User: One tryptophan on this binder lies among two arginines, a lysine and an aspartate of the target, an odd neighbourhood for so large an aromatic ring. The target is a homing endonuclease from an unclassified member of the Caudoviricetes, the tailed phages, and the binder is a 73-residue minibinder.
Target sequence: MIWKWYDIEGYPSYKVSNYGEIINMKTMKILRKDKRKGYFSVRLSRDNVSKVFSVHRLVANAFKGNPENLPQVNHIDGNKENNHIDNLEWCTREYNLKHQQDNGLVLKGERNGMSKLTTSEVVSIIKLNDGIHSSKEVAEMYGCTMDNIRSIWNCKTWKHIPR
Starting binder: SMSAREIREFAERAIREGREDEALDELFEELERLYDTATTPEEMRLIELLERLLARLVGIVWEKRDREEAAAQ

Predicted complex (target, then binder):
């Protein structure tokens, strides 16, 4: 078990480990974590201003960087409490959703299955009505049924969103 | 999506009404959505605002939990 500690950009009083612990270098105390929707976060302070940062993002930024400027950090094993760097990867939203679907996470997770789509997801589904993607492919992407996708494309549901 | 003014007002109302833990859940979801979708400088400023407001709300929630734990001993 090898622990590595890296600086956190903009917060020279703190370091983050490859296991997802954060230490205040002035006090030598490990930071208390908040847990929301399965994700751990910490408060970092500088010049008497505190901000919340997600642990998985701090680890991925410190140890891998984000040269492609990707929006999400995926937990490879599906366990959001496992913030070891070997379990983290920067990815697109599409990749992360497919990974969750392939591992059953979308079907068994917080949404508990079919048809619980956000407005943002519906906007994306509408754009995928392009003659290239099938309703089956899009249904697999978003963890819902082909009927749900066809209803969205035919404007039978979510009628308030422009097409 | 929420504007900066709407986010500040939501957090301030939650503090006044003692509903900080509920507000944390909602504002954390908004922050995660912005991490996924933000591309503009304005959206990056919203991320920073949320990071600061979440920090304030977490502090309030932890202080309340610590007081409740101490009182139960």
What holds the two together at the outset?

Reply: That tryptophan is the binder's W62, on its third helix, against the target's R32, K33, D34 and R43. Beside it, the binder's A55 and V58 also meet R43, L54 covers the target's V52, and E51 pairs backbone to backbone with V52. On the second helix, the binder's D21 and D25 form salt bridges with the target's R36, E29 does so with K37, and F28 rests on R36 and Y39. The target's face is strongly positive, with a few greasy spots. Structures and outcomes alike are computed: each round reports a modelled shift in binding, and none has been measured.

User: Round one takes the binder's A55, on helix 3, and makes it glutamine: A55Q. How does it do?

Reply: It is far inferior by the score, so the starting design stays the running best. A55 is a small side chain tucked against the target's R43, S50 and K51. With Q55 the model finds no placement it trusts, so there are no new contacts to read. The likely trouble is size: a longer, polar side chain where alanine sits close.

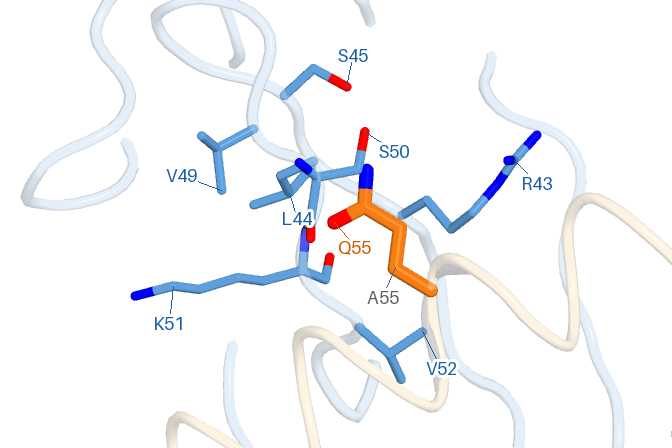
A55Q laid onto the earlier design's pose, with the old side chain in gray, the new one in orange and the target's R43, S50, K51 and neighbours in blue. In every panel, a dashed line is a polar contact in that particular model; the text follows the consensus of the predictions, so the two can differ.

User: Next come two mutations together, D25N on the binder's helix 2 and L54P on its helix 3. What happens?

Reply: The pair is predicted to be severely damaging, and neither is kept. D25 had a salt bridge with the target's R36, and L54 covered V52; the double mutant has no reliable pose. Proline is a poor fit inside a helix, which may be much of the problem, but the round can't separate that from the charge lost at position 25.

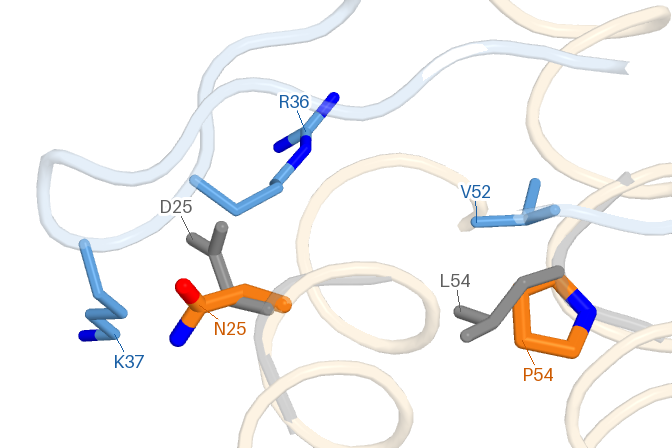
D25N and L54P laid onto the earlier design's pose, near the target's R36, K37 and V52.

User: Then D21E and E48R, again as a pair. One keeps its charge, the other reverses it. Where does that land?

Reply: It underperforms the running best in silico, clearly though not drastically. E21 keeps the salt bridge with the target's R36 but loses the hydrogen bond that the binder's backbone made there. At position 48, a glutamate paired with the target's K51 becomes an arginine that only grazes it. The binder's R52 also ends up near K51, and its R65 near R32, like charge facing like. Repulsion is a reasonable suspect, but the two mutations aren't separated here.

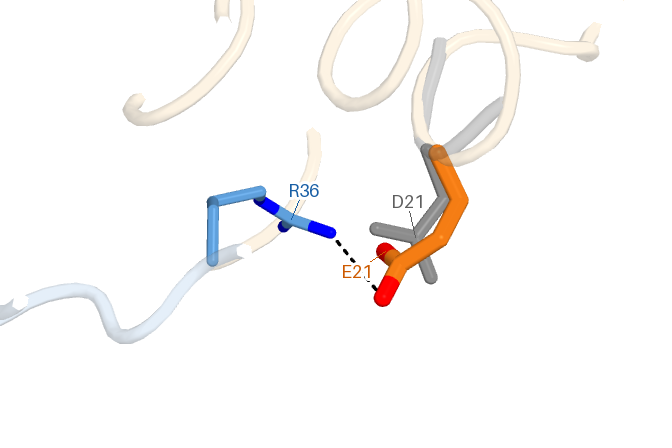
D21E beside the target's R36.

User: What about D25I with A55Q? The second of those has already been tried alone.

Reply: Predicted affinity decreases sharply, and the starting design still leads. The salt bridge from D25 to the target's R36 and the snug contact of A55 with R43, S50 and K51 both give way to a complex the model can't place with confidence. A55Q alone did as badly, so it may account for the result; what D25I adds can't be told.

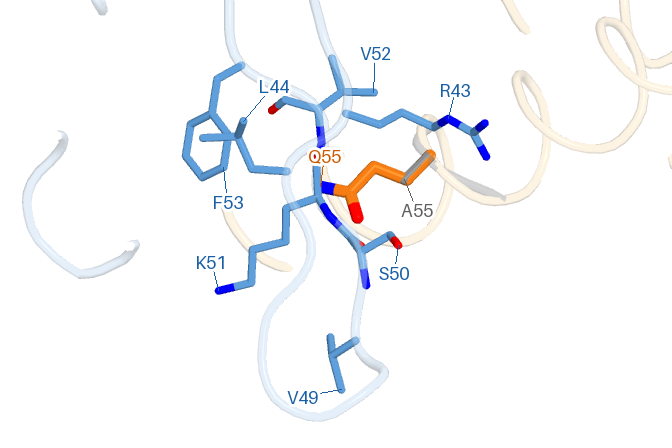
A55Q, from the D25I and A55Q pair, laid onto the earlier design's pose near the target's R43, S50 and K51.

User: The next pair is E29D on helix 2, which shortens an acid, and R52E on helix 3, which swaps a positive charge for a negative one. Result?

Reply: This pair is a better predicted binder, and both mutations carry forward in the new running best. D29 keeps the salt bridge with the target's K37, though without the broader contact E29 had. E52 lies against the target's V49 and K51, just as R52 did, and the binder's D25 now also touches K37. A plausible reason is that an arginine no longer sits beside the target's K51. Still, the gain belongs to the pair, as neither mutation is tested alone.

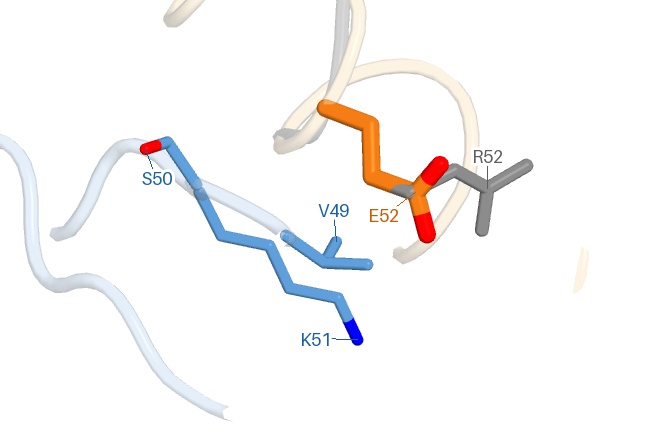
R52E beside the target's V49, S50 and K51.

User: Now D21I, alone, on the running best. What does an isoleucine do there?

Reply: It is a far poorer predicted binder and is dropped. D21 holds a salt bridge with the target's R36; isoleucine can't, and the model no longer gives a trustworthy pose. The inference is simple: a greasy side chain leaves the arginine's charge unanswered.

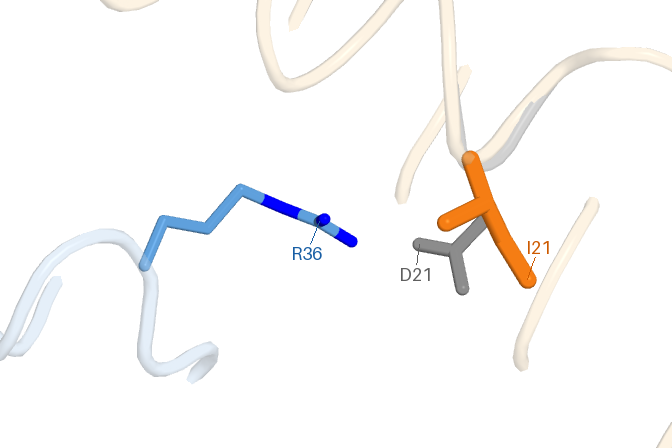
D21I laid onto the earlier design's pose, beside the target's R36.

User: Two more together: D36Y near the end of helix 2, and A55G on helix 3. How do they fare?

Reply: They are heavily damaging by prediction, so the running best is unchanged. D36 had a hydrogen bond to the target's Q72 and a salt bridge with R93; Y36 only leans on R93. G55 gives up alanine's contact with R43, S50 and K51, leaving a hydrogen bond from the binder's own backbone to R43. The binder's E51 gains a touch on F53. Losing an acid beside R93 could hurt, as could putting flexible glycine in a helix, and nothing here divides the blame.

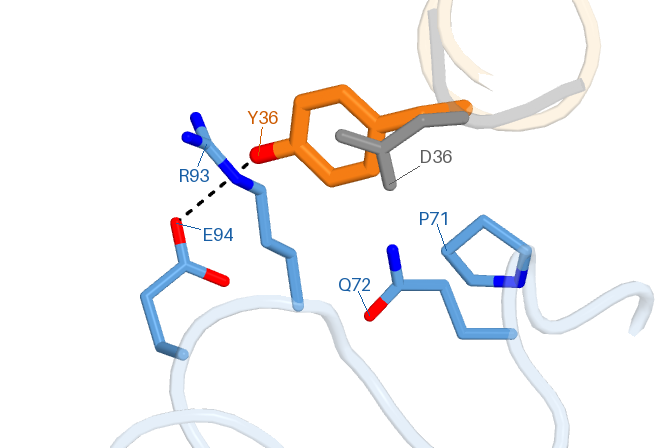
D36Y near the target's P71, Q72, R93 and E94.

User: F28V trims an aromatic ring on helix 2 to a small greasy side chain. Does the interface mind?

Reply: Yes, it is inferior by the score, by a plain margin, and F28 stays. The phenylalanine spreads over the target's R36, K37 and Y39, while V28 only just reaches R36. The probable cause is lost size: valine is too small to cover all three.

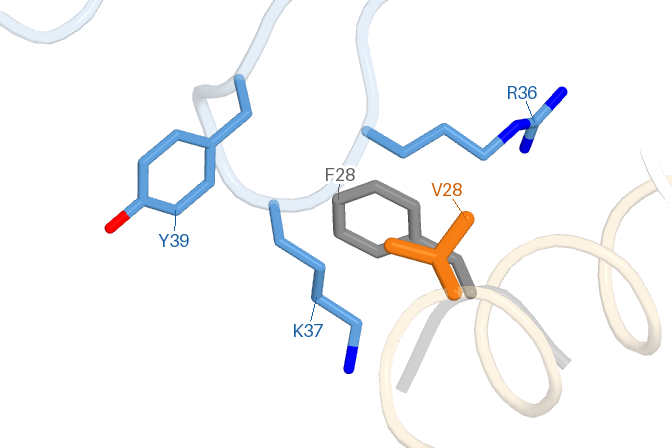
F28V near the target's R36, K37 and Y39.

User: Back to position 52, where the running best now has a glutamate. E52Q removes the charge and keeps the size. What changes?

Reply: Essentially nothing: the mutation is predicted to be tolerated, level with the running best, which keeps E52. Both side chains lie against the target's V49 and K51. This suggests that a negative charge isn't essential here, which fits the idea that being rid of the arginine matters more than gaining an acid.

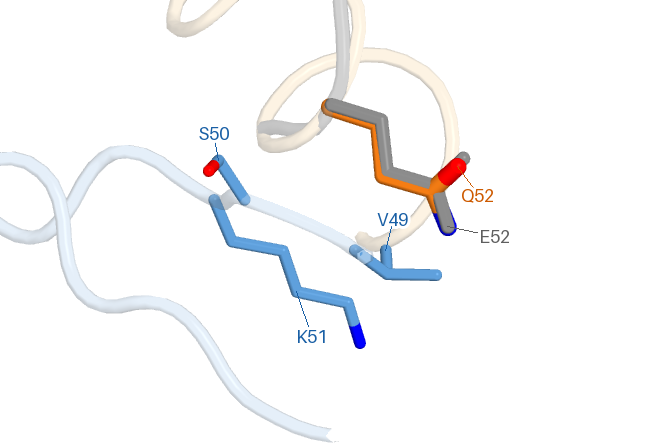
E52Q beside the target's V49, S50 and K51.

User: E48R returns, this time by itself. What does it do alone?

Reply: Predicted affinity falls a long way, and E48 is retained. In the running best E48 only skims the target's K51, and R48 does the same, so the contact hardly differs. What differs is the sign of the charge, and an arginine near a lysine is likely to be repelled.

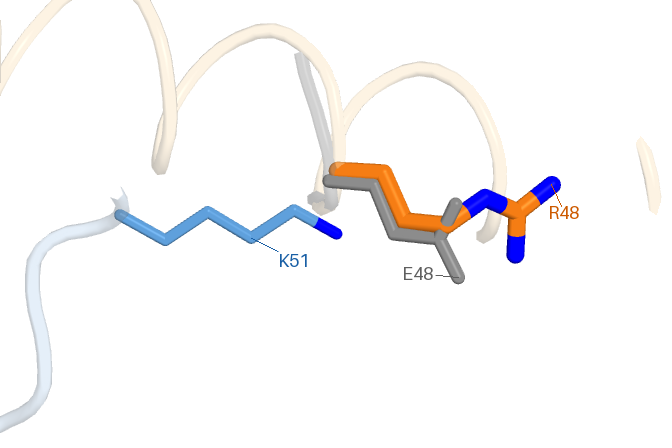
E48R beside the target's K51.

User: L54I, on helix 3, is about as gentle as a mutation gets: same atoms, different branching. Is it neutral?

Reply: No, it underperforms in silico, and L54 stays. I54 still covers the target's V52, so the direct contact doesn't explain the drop. The change shows up elsewhere: the binder's F28 moves off K37 and Y39 towards S41 and V52, and D25 loses its touch on K37. Perhaps the altered side-chain shape shifts how the helices settle.

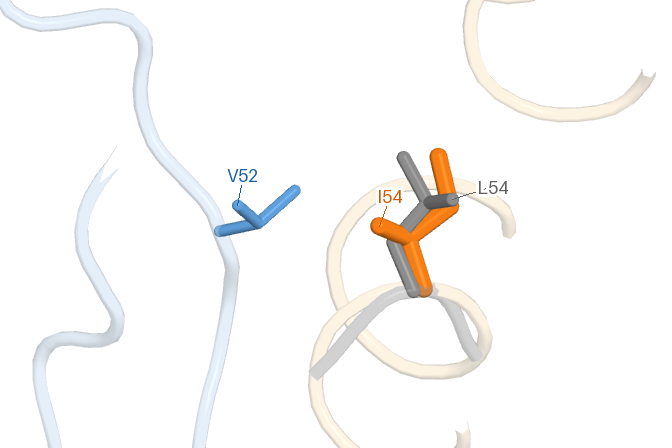
L54I over the target's V52.

User: And E52H, a third option at position 52?

Reply: Histidine is a poorer predicted binder here, and E52 remains. H52 makes a hydrogen bond to the backbone of the target's S50 but gives up the contact with V49 and K51 that glutamate and glutamine both keep. One new polar contact probably doesn't repay that loss.

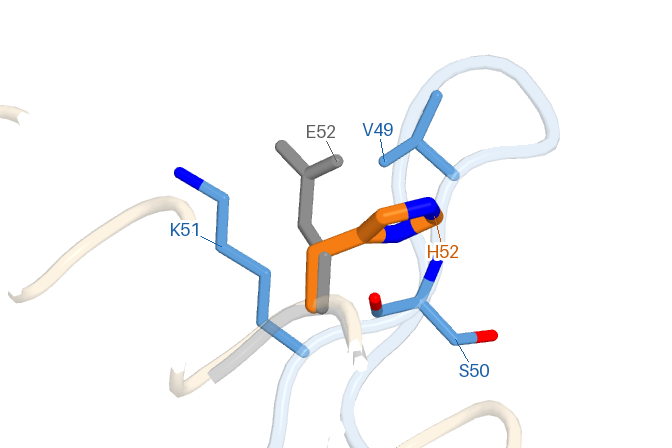
E52H near the target's V49, S50 and K51.

User: Now A55S with W62L, so the tryptophan changes at last. Does leucine do its job?

Reply: The pair is far worse by the score, and the running best holds. The binder settles in a different pose: L62 lies against the target's W5, K15 and M25 instead of R32, K33, D34 and R43, and S55 makes a hydrogen bond to the backbone of I30. Leucine has neither the tryptophan's size nor its aromatic ring, which may loosen the original placement, though A55S could contribute.

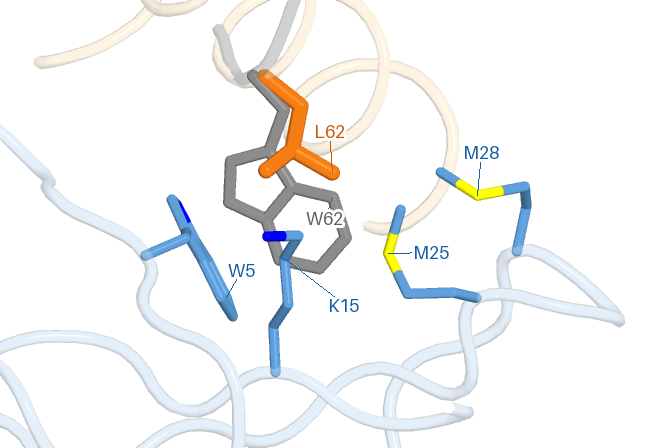
W62L in its new pose, with the old binder laid on, near the target's W5, K15, M25 and M28.

User: Y35L, on helix 2, also swaps an aromatic for leucine. What is the verdict?

Reply: It is predicted to be damaging, to a moderate degree, so Y35 stays. Both side chains rest on the target's R57, and the binder's F28 loses its contact with K37. A likely reason is that an aromatic ring suits a positively charged arginine better than a plain greasy chain does.

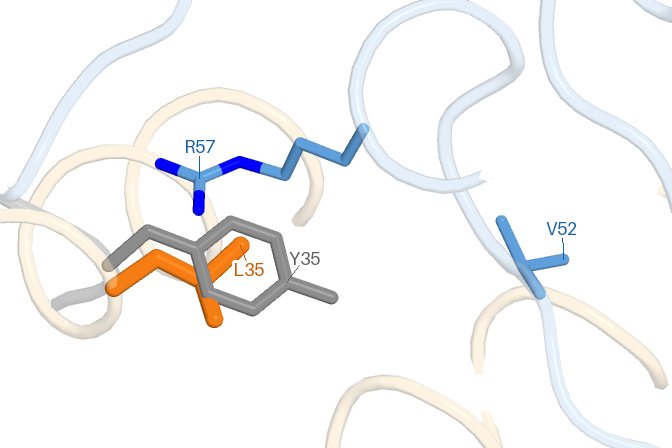
Y35L near the target's V52 and R57.

User: E32K flips a charge on helix 2. How much does that matter?

Reply: A great deal: predicted affinity drops steeply, and E32 is kept. That is striking, because E32 makes only slight contact with the target's S54 in the running best. With K32 the model has no dependable pose. The inference is one of overall charge, since a lysine faces a surface already crowded with arginines and lysines.

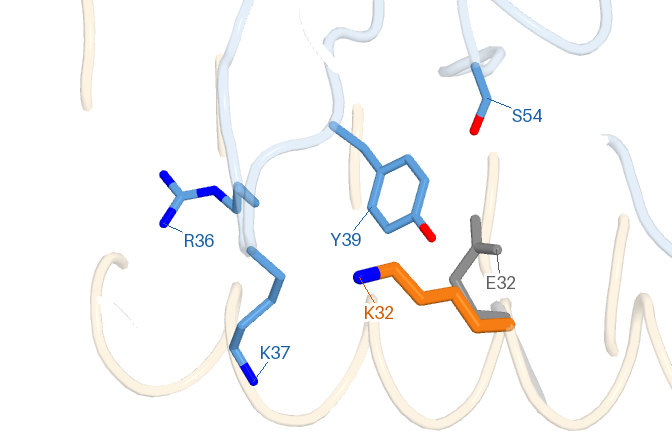
E32K laid onto the earlier design's pose, near the target's R36, K37, Y39 and S54.

User: The next round pairs D29E, which restores the starting residue, with W62Q. What comes of it?

Reply: Together they are greatly inferior by the score, and neither is adopted. E29 still forms the salt bridge with the target's K37. Q62 touches R32 and hydrogen-bonds to R43, but no longer lies against K33 and D34, and the binder's F28 leaves K37. The lost aromatic surface at 62 is the more visible change, though the pairing leaves some doubt.

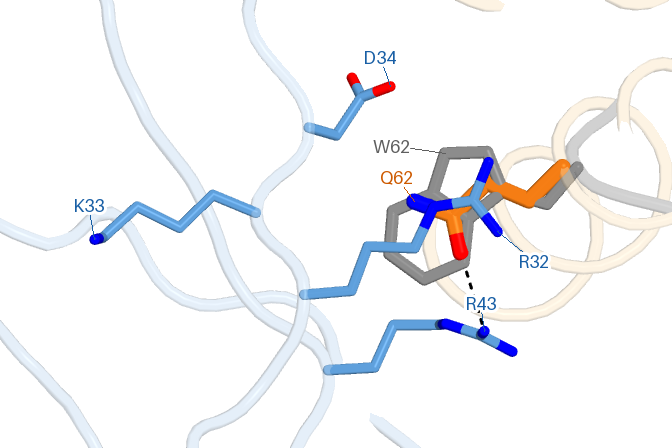
W62Q among the target's R32, K33, D34 and R43.

User: Then W62Y, on its own. Tyrosine is still aromatic. Is that enough?

Reply: It isn't; this is a much poorer predicted binder, and W62 stays. Y62 lies on the target's R32 and gains a hydrogen bond to D34, but loses its cover over K33 and R43. Around it, the binder's V58 leaves D34, and F28 and D25 leave K37, while D29 reaches K37 more fully. Tyrosine's smaller ring probably covers too little of this patch.

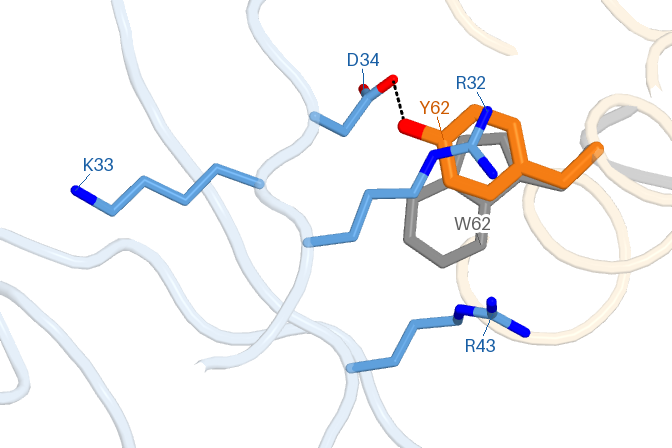
W62Y near the target's R32, K33, D34 and R43, with the old binder laid onto the new pose.

User: E51Y and G59W put two bulky aromatics on helix 3. What do they bring?

Reply: A large predicted loss, so both are set aside. E51 lay along the target's K51 and paired backbone to backbone with V52, while G59 came only just within reach of R43. With both replaced, no pose is reliable. Crowding is the natural suspect, as G59 had no side chain at all, but the two effects can't be untangled.

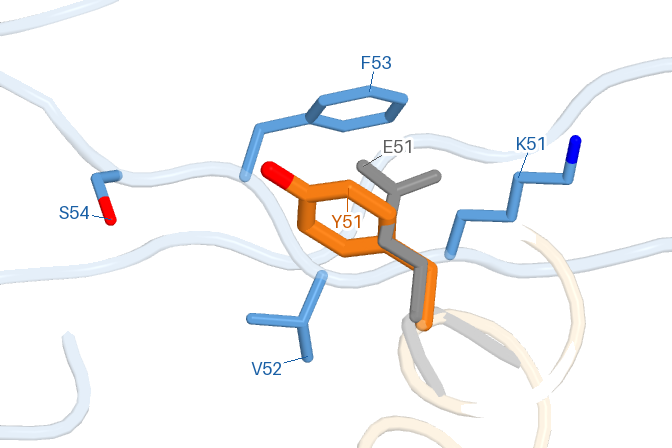
E51Y laid onto the earlier design's pose, near the target's K51, V52, F53 and S54.

User: L24A, on helix 2, cuts a leucine down to alanine. Gain or loss?

Reply: A gain: it outperforms the running best in silico and replaces it. Both L24 and A24 lie against the target's R36, so the listed contacts don't explain the improvement. A smaller, less greasy side chain may simply sit more easily beside a charged arginine.

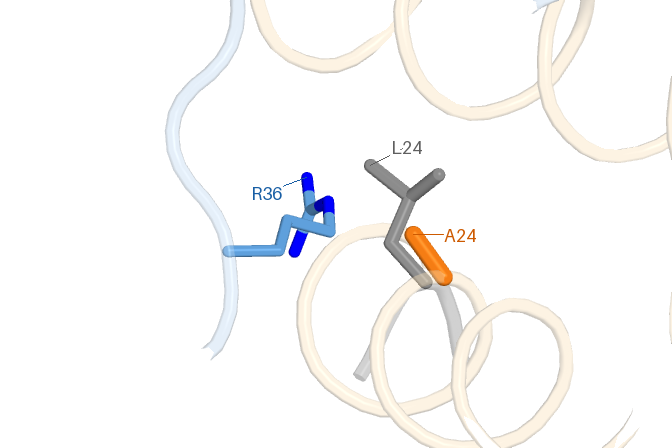
L24A beside the target's R36.

User: So which design is the overall best, and how far has it come?

Reply: The best is the one just reached, carrying L24A, E29D and R52E. It is predicted to bind far better than the starting design, with a confidently modelled interface, though whether it binds in reality is unknown.
Final binder: SMSAREIREFAERAIREGREDEAADELFDELERLYDTATTPEEMRLIELLEELLARLVGIVWEKRDREEAAAQ

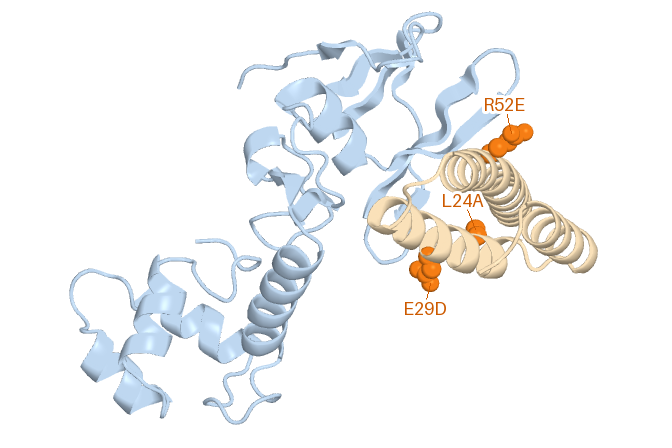
The whole final complex, target in pale blue and binder in pale orange, with the side chains changed from the start, at 24, 29 and 52, as orange spheres.

User: What does this target want from a binder?

Reply: The predictions favor acids facing its positive residues. On the binder's helix 2, D21 answers the target's R36, and isoleucine there is heavily penalised. D25 serves R36 too, though its replacements were only tried alongside other mutations. An acid at 29 meets K37; aspartate is in the best design, but its edge over glutamate is unproven. Keep lysine away from 32 and arginine from 48, even though the native glutamates touch little.

The predictions also favor large aromatics in specific places. W62 covers the target's R32, K33, D34 and R43, and even tyrosine falls far short. F28 needs its breadth over R36, K37 and Y39, and Y35 is preferred to leucine against R57.

Elsewhere, fit matters. Position 55 favors alanine against R43, S50 and K51: glutamine fails alone, while glycine and serine failed only in pairs. Leucine at 54 suits V52 better than isoleucine does, and alanine at 24 is preferred to leucine beside R36. Position 52 accepts glutamate or glutamine over V49 and K51 but not histidine, and the arginine it began with is best avoided, with the caution that its removal was tested only together with E29D.